# Fitting a minibinder to ribosomal protein bS16

How can one small protein satisfy a surface that is both greasy and highly charged? The target, small ribosomal subunit protein bS16 from Bacteroidota, sets tyrosines and aliphatic side chains among many arginines and lysines. A partner has to cover the nonpolar patches without stranding polar groups away from water.

Target sequence: MATKIRLQRHGKKRKPFYHIVIADSRAKRDGRYIERIGTYNPVTNPATIDLDIEKAVSWLQTGAQPTDTMRAILSYTGALYKNHLINGVAKGALTEADVATKFEAWTAQKAEKIQAKKDGLSSSSSAELAKIHAAEKEVNEAREKEIAAKNTPPVEEEPAASEEEE

Starting binder, 65 residues in three helices and their loops: QDYFDLFEEAFAEFNAFILERAEEDDDDDDDDEEEDELAPEIMQMFEEAFRLMLREQLGEDYDFQ

The two are predicted to dock like this:
Amino acid sequence: MATKIRLQRHGKKRKPFYHIVIADSRAKRDGRYIERIGTYNPVTNPATIDLDIEKAVSWLQTGAQPTDTMRAILSYTGALYKNHLINGVAKGALTEADVATKFEAWTAQKAEKIQAKKDGLSSSSSAELAKIHAAEKEVNEAREKEIAAKNTPPVEEEPAASEEEE
Amino acid sequence: QDYFDLFEEAFAEFNAFILERAEEDDDDDDDDEEEDELAPEIMQMFEEAFRLMLREQLGEDYDFQ
Repeated sequence: MATKIRLQRHGKKRKPFYHIVIADSRAKRDGRYIERIGTYNPVTNPATIDLDIEKAVSWLQTGAQPTDTMRAILSYTGALYKNHLINGVAKGALTEADVATKFEAWTAQKAEKIQAKKDGLSSSSSAELAKIHAAEKEVNEAREKEIAAKNTPPVEEEPAASEEEE
Repeated sequence: QDYFDLFEEAFAEFNAFILERAEEDDDDDDDDEEEDELAPEIMQMFEEAFRLMLREQLGEDYDFQ
């Protein structure tokens, strides 16, 4: 059987979007596919992959051949790892329980790594926003002091200590 | 070393490659088949990350076959 896992381009000019599809390589070149198992959006930041891992592994086990671009995606998402673990069961090197355990651990580790990256980005953004807000507050306070100086002749006390003196 | 960092680096190169090719393909000659190929250097990055992952997850003596 000559079945492929491939990317199929959709989207608009300058906004590419891809479907991850299973297609028979013997089929006519008319864009037909057997099944869509996911999507890849390269224009988001970070880029977004939505892949049905179980279906991808199932098709790999039937002998579907991923294209080079799909081998990269399957490797990155863990589908290829799970497929490798299942092959290990067939060779007697692993048990089915080992597959579940190892893949769950892999998935959790990846999710944790991705979340730590997102948390780091959020923290950096928050720190930058805090600097901006502090600068805005300083400007606003200076402006209020100018207005107050016009409306209120001598300051009652204390506030001179909180300013320069000018 | 953390193989997830290698995967992320490889994927960044992959994503840039896909976007650059998509920009070239906007001249619209045809087609989906060009989406199949990947620069060998980028594919090697994924293969190295994958091999390191297998060694870390399955043991030093494990060999990909």

All structures and outcomes here are inferred from computed models, not measured. Every replacement is in the binder, and each mutant is built from, and compared with, the best design so far.

## M53->Q

M53, in the binder's third helix, lies against target Y81 and W106. True or false: with M53->Q, predicted binding weakens?

False; it is about the same, and the replacement is not kept. Glutamine loses W106 but still reaches Y81, suggesting that the tryptophan contact is dispensable here.

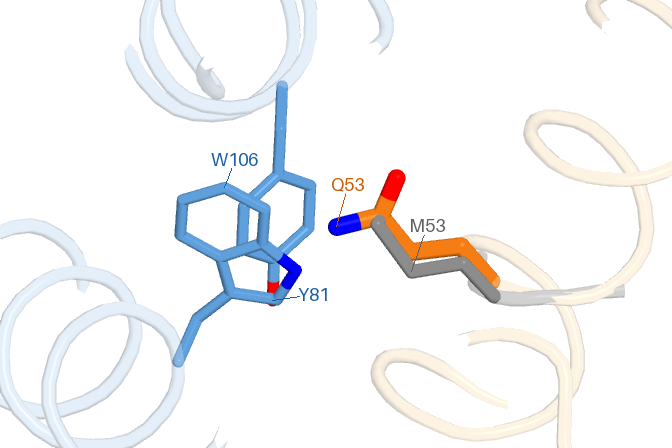
M53->Q beside target Y81 and W106, with the old side chain gray, the new one orange and target residues blue. Only one of the repeated predictions is pictured each time, with dashes for its possible hydrogen bonds; the text follows the consensus of the predictions, so the two can differ.

## Y62->T

Y62, in the binder's tail, rests on target H84 and hydrogen-bonds to it. Will Y62->T let the binder engage the target more strongly?

Yes, in the prediction, and this becomes the best design so far. T62 bonds to H84 through its backbone, binder D63's backbone bonds to target K91, and binder F64 gains target G88 and A93. The smaller residue may let the tail settle closer.

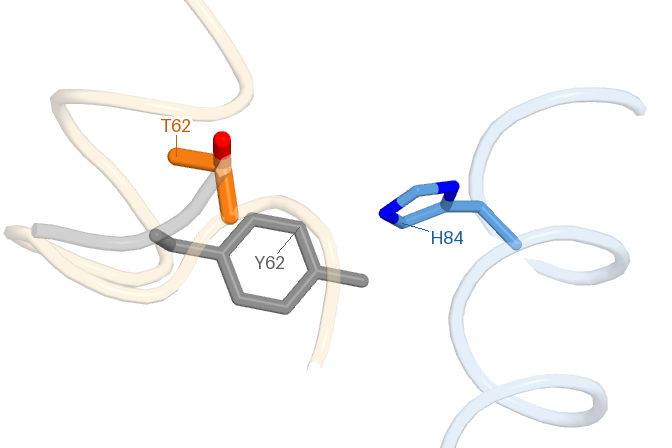
Y62->T beside target H84.

## D36->Q

D36, in the second helix, forms a salt bridge with target R6, touches T67 and pairs backbones with D68 and T69. How would you characterise the outcome of D36->Q?

Predicted binding is essentially unchanged, so D36 stays. Glutamine preserves the backbone pairing and hydrogen-bonds to target T67 and the backbone of L7, perhaps compensating for the lost salt bridge.

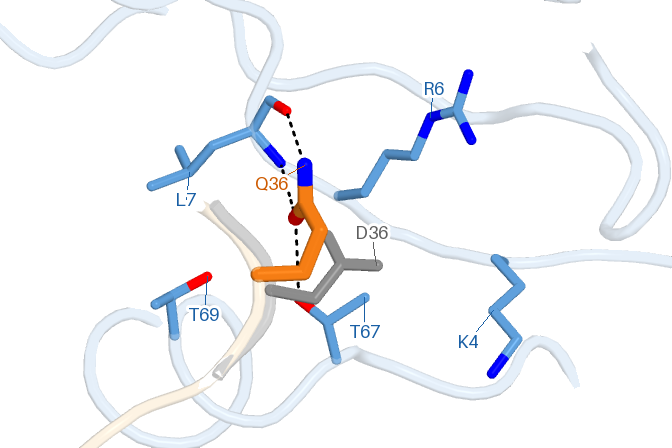
D36->Q near target R6, L7, T67 and T69.

## D36->E and F64->Q

D36 holds target R6 and T67 through T69, while the tail's F64 nestles among target H84, G88, A93 and L94. True or false: D36->E with F64->Q lowers predicted affinity?

True, and both are dropped. E36 only grazes D68 and T69, and Q64 finds no lasting partner. Either loss could be responsible.

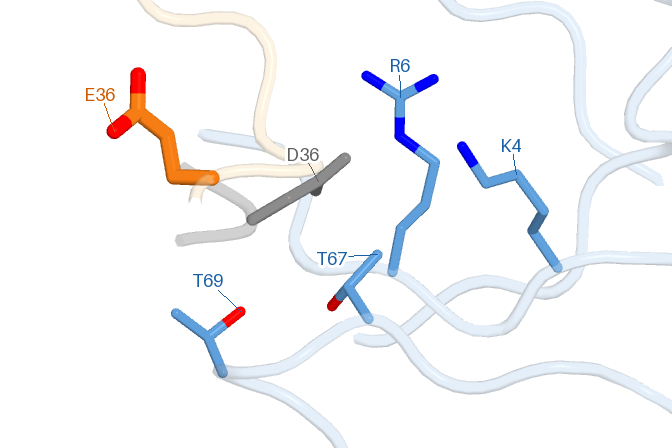
D36->E near target R6, T67 and T69.

## L54->F

L54, in the third helix, contacts target Y81 and H84. Will L54->F strengthen predicted binding?

No, it weakens it, and leucine stays. Phenylalanine touches only H84, and the tail's backbone bonds to target H84 and K91 disappear. The ring may be too bulky for this spot.

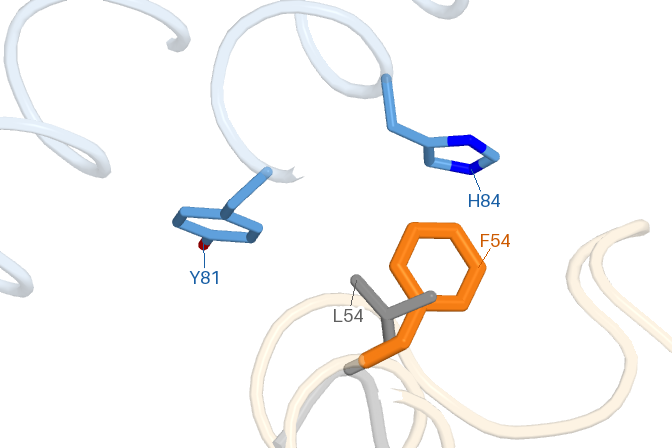
L54->F beside target Y81 and H84.

## E37->M and F50->L

Loop residue E37 skims target D68 and T69; F50, in the third helix, leans on target L80 and Y81. What is the outcome of E37->M with F50->L?

Predicted binding is impaired, and neither is kept. M37 remains peripheral, while L50 loses Y81 and scarcely reaches target S75 and L80. The tail's backbone bonds also go. Losing the ring is the likelier cause, though it is not tested alone.

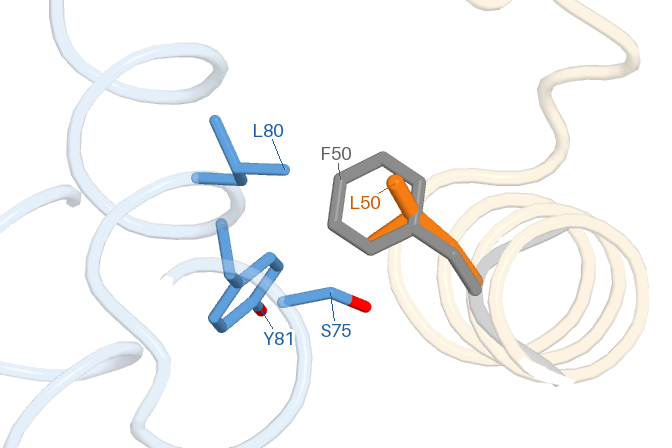
F50->L near target S75, L80 and Y81.

## L38->H

L38, in the loop before the third helix, sits against target D68. True or false: with L38->H, the binder is expected to hold less well?

True, so leucine stays. Histidine still meets D68, but binder E35 loses its backbone bond to target T69, among other shifts. A polar ring may seat this loop less well.

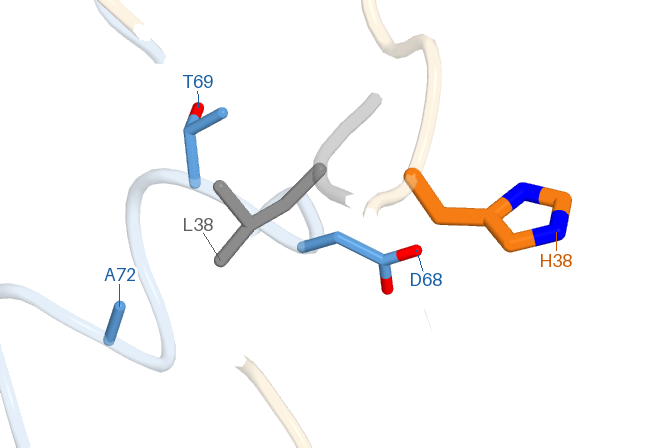
L38->H near target D68, T69 and A72.

## E37->N

E37 only brushes target D68 and T69. Will E37->N tighten the modelled interaction?

No, it is about as strong, and E37 remains. Asparagine is equally marginal, so the charge here probably matters little.

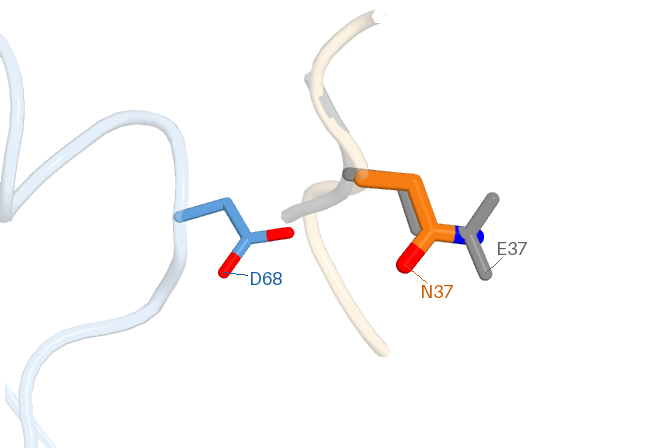
E37->N beside target D68.

## F14->Y and D63->R

F14, in the first helix, sits among target Y40, T69, A72 and I73; the tail's D63 bonds to target K91 through its backbone. How do F14->Y and D63->R fare together?

Predicted binding is much the same, and neither is adopted. Y14 keeps those neighbours and adds a hydrogen bond to T69's backbone. R63 retains the K91 bond, plausibly because a backbone bond needs no particular side-chain charge.

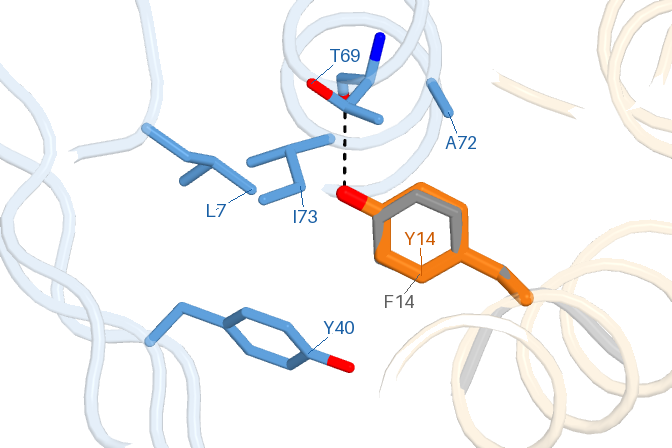
F14->Y among target Y40, T69, A72 and I73.

## F11->M and A22->D

In the first helix, F11 touches target Y40, A47, I49 and Y76, and A22 touches target P16. True or false: F11->M with A22->D reduces predicted affinity?

False; it holds about level, and the pair is set aside. Methionine retains all but A47, while D22 keeps P16 and adds a salt bridge to target R9. Both may be tolerated, or their effects may cancel.

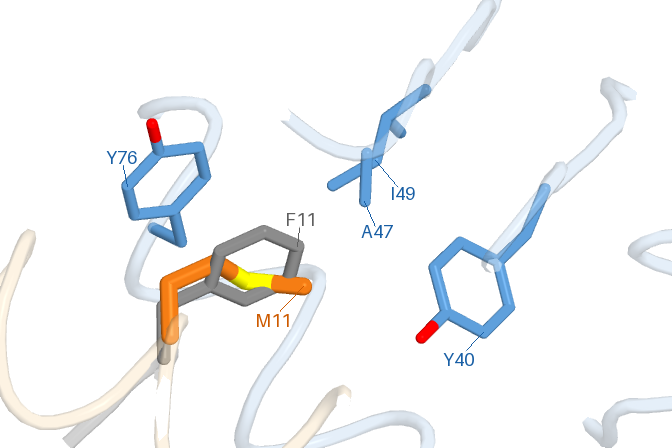
F11->M among target Y40, A47, I49 and Y76.

## F46->Q

F46, in the third helix, covers target A72. Will F46->Q make the binder engage more strongly?

No, less strongly in the model, so F46 stays. Glutamine still touches A72, but binder M43 loses target R71 and binder F11 loses target A47. A polar amide is probably a poor cover for this nonpolar spot.

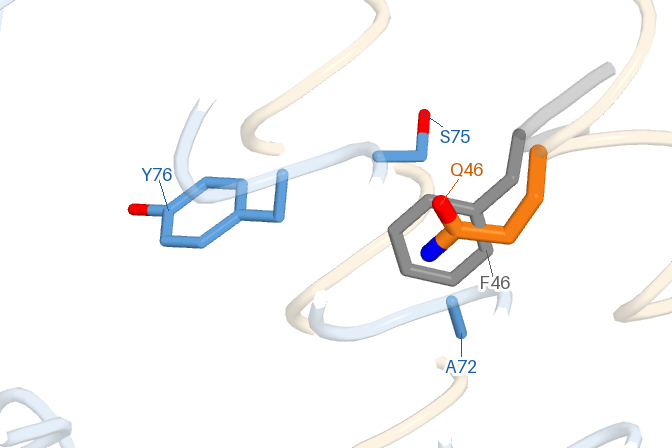
F46->Q near target A72, S75 and Y76.

## D26->E and L58->S

D26, in the first helix, touches target K13; L58, in the third, touches target L85 and K102. How would you describe the effect of D26->E with L58->S?

Predicted binding suffers, and both are discarded. E26 gains a salt bridge to K13, but S58 has no stable contact and the tail's backbone bonds vanish. Losing leucine's bulk may loosen the tail, although the pairing leaves this uncertain.

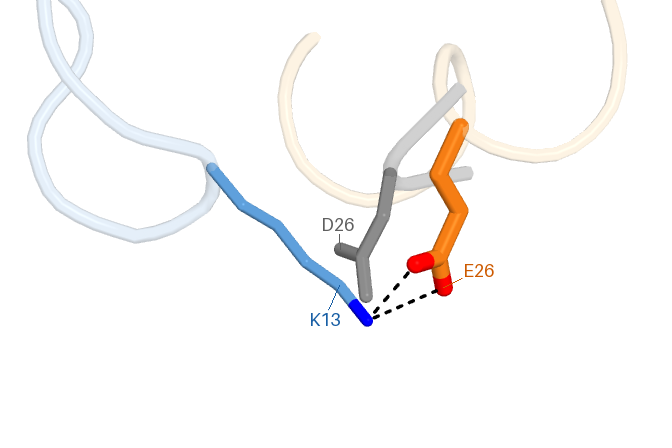
D26->E beside target K13.

## L19->F

L19, in the first helix, rests on target P42. True or false: L19->F weakens the computed interaction?

False; it is about as strong, and L19 remains. The ring meets target V43 instead, and binder N15 also loses P42. One nonpolar contact seems to substitute for another.

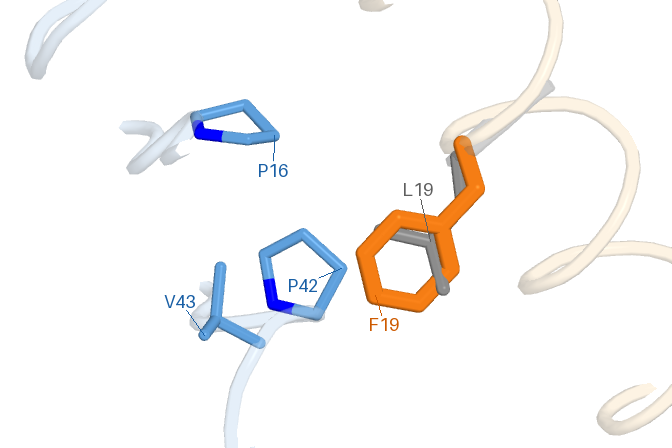
L19->F near target P16, P42 and V43.

## L58->I

L58 lies against target L85 and K102. Will L58->I raise predicted affinity?

No, it stays about level, and leucine is retained. Isoleucine keeps L85, while binder Q57's backbone picks up target K102. Similar nonpolar bulk appears sufficient.

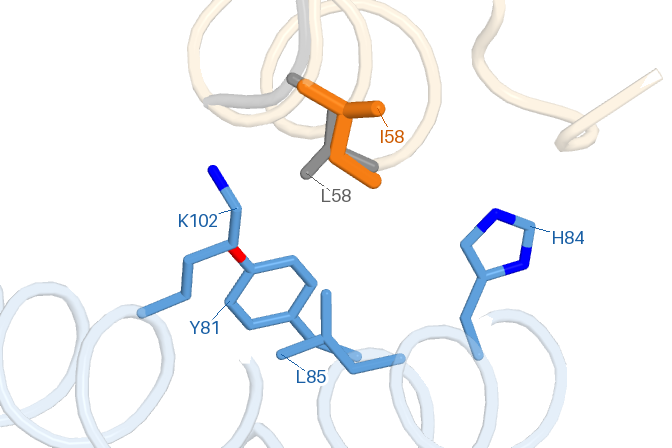
L58->I near target L85 and K102.

## L38->K

The loop's L38 touches the acidic target residue D68. What does L38->K do to binding?

It impairs it in the prediction, and is not kept. Lysine forms a salt bridge with D68, but binder D36 loses its bridge to target R6, and binder E35 its bond to target T69. As with histidine, a polar replacement may disturb the neighbouring stretch.

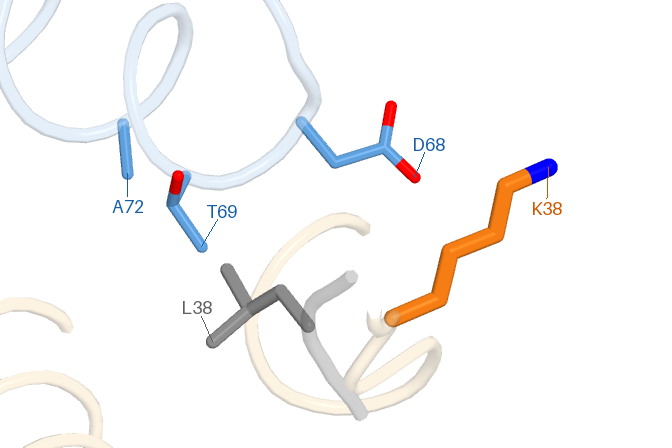
L38->K near target D68, T69 and A72.

## Q1->E and F4->V

At the binder's start, Q1 grazes target K113, and F4 lies along target Q109, K110 and K113. True or false: Q1->E with F4->V costs predicted affinity?

False; little changes, and neither is kept. E1 has no settled contact and V4 keeps only K113. New contacts, from binder Y3 to target W106 and binder E8 to target I114, may compensate.

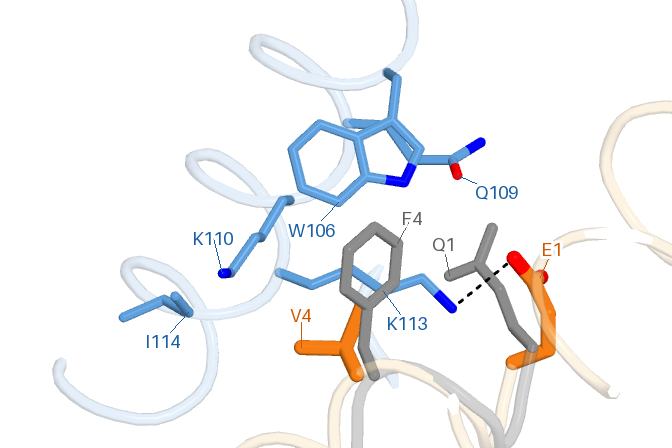
F4->V and Q1->E near target Q109, K110 and K113.

## D36->Q and F64->N

D36 bridges to target R6, and F64 covers target H84, G88, A93 and L94. Will D36->Q with F64->N strengthen the modelled interaction?

No, it weakens it, and both are dropped. Q36 makes the same contacts as it does alone, whereas N64 makes no lasting ones. Since D36->Q alone is neutral, the likely cause is losing the tail's nonpolar ring.

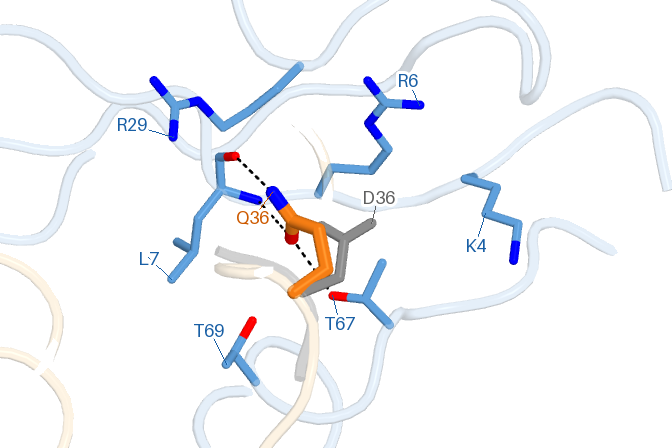
D36->Q near target R6, L7, T67 and T69.

## N15->S and F50->Y

N15, in the first helix, hydrogen-bonds to target Y40 and the backbone of P42; F50 contacts target L80 and Y81. How would you characterise N15->S with F50->Y?

Predicted binding improves, and both join Y62->T in the best design so far. Serine keeps only Y40. Tyrosine retains the ring's contacts, adds target S75 and hydrogen-bonds to L80's backbone. That hydroxyl is an appealing explanation, but neither replacement is tested alone.

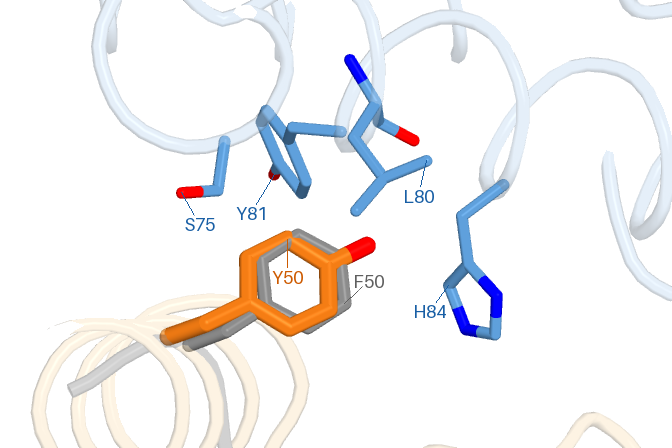
F50->Y near target S75, L80 and Y81.

## D27->Q and Y50->L

D27, in the first helix, skims target K13; Y50 engages target S75, L80 and Y81. True or false: D27->Q with Y50->L lowers predicted affinity?

True, by a large margin, and both are discarded. Q27 has no steady partner. L50 loses Y81 and the hydrogen bond, hardly reaching S75 or L80, and binder Q57 loses target W106 and Q109. This echoes the earlier leucine mutant and points to position 50, though D27->Q may contribute.

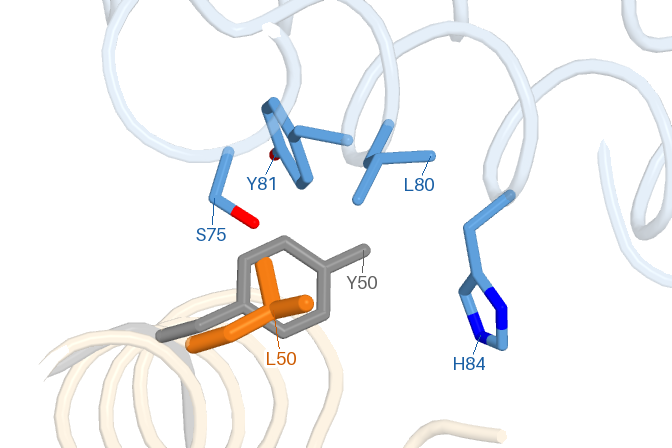
Y50->L near target S75, L80 and Y81.

## What does this target want from a binder?

The best design overall carries N15->S, F50->Y and Y62->T, and is predicted to bind better than the start, with a confidently modelled interface.

Final sequence: QDYFDLFEEAFAEFSAFILERAEEDDDDDDDDEEEDELAPEIMQMFEEAYRLMLREQLGEDTDFQ

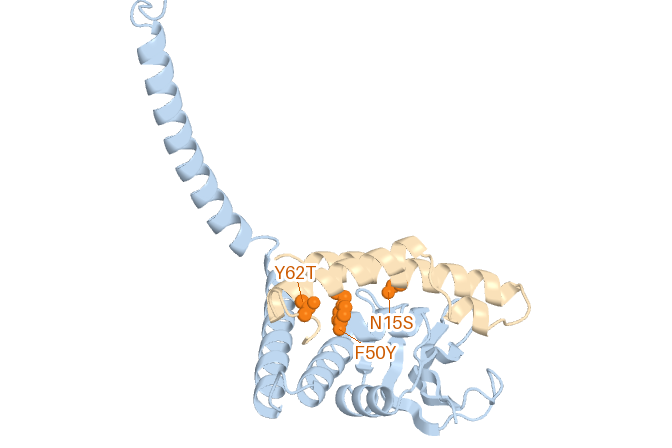
The final complex, with the target pale blue, the binder pale orange and side chains that differ from the start as orange spheres.

The predictions favor nonpolar cover along the binder's third helix and tail. That means an aromatic ring at 50 against target L80 and Y81, with tyrosine in the best design, and phenylalanine at 46 over target A72 and at 64 near target G88, A93 and L94. Leucine suits binder positions 38 and 54, and leucine or isoleucine suits 58. Threonine at 62 is preferred to tyrosine, apparently letting the tail's backbone reach target H84 and K91.

In the first helix, large nonpolar side chains at 11 and 14 cover the patch around target Y40, with methionine and tyrosine, respectively, tolerated in paired replacements. Binder position 36 accepts aspartate or glutamine, both preserving the backbone pairing with target D68 and T69.

The models argue against polar replacements at 38, 46 and 64, against a ring at 54 and, less certainly, against leucine at 50 or serine at 58. Despite the target's many charges, no mutant whose new side chain forms a salt bridge improves predicted binding.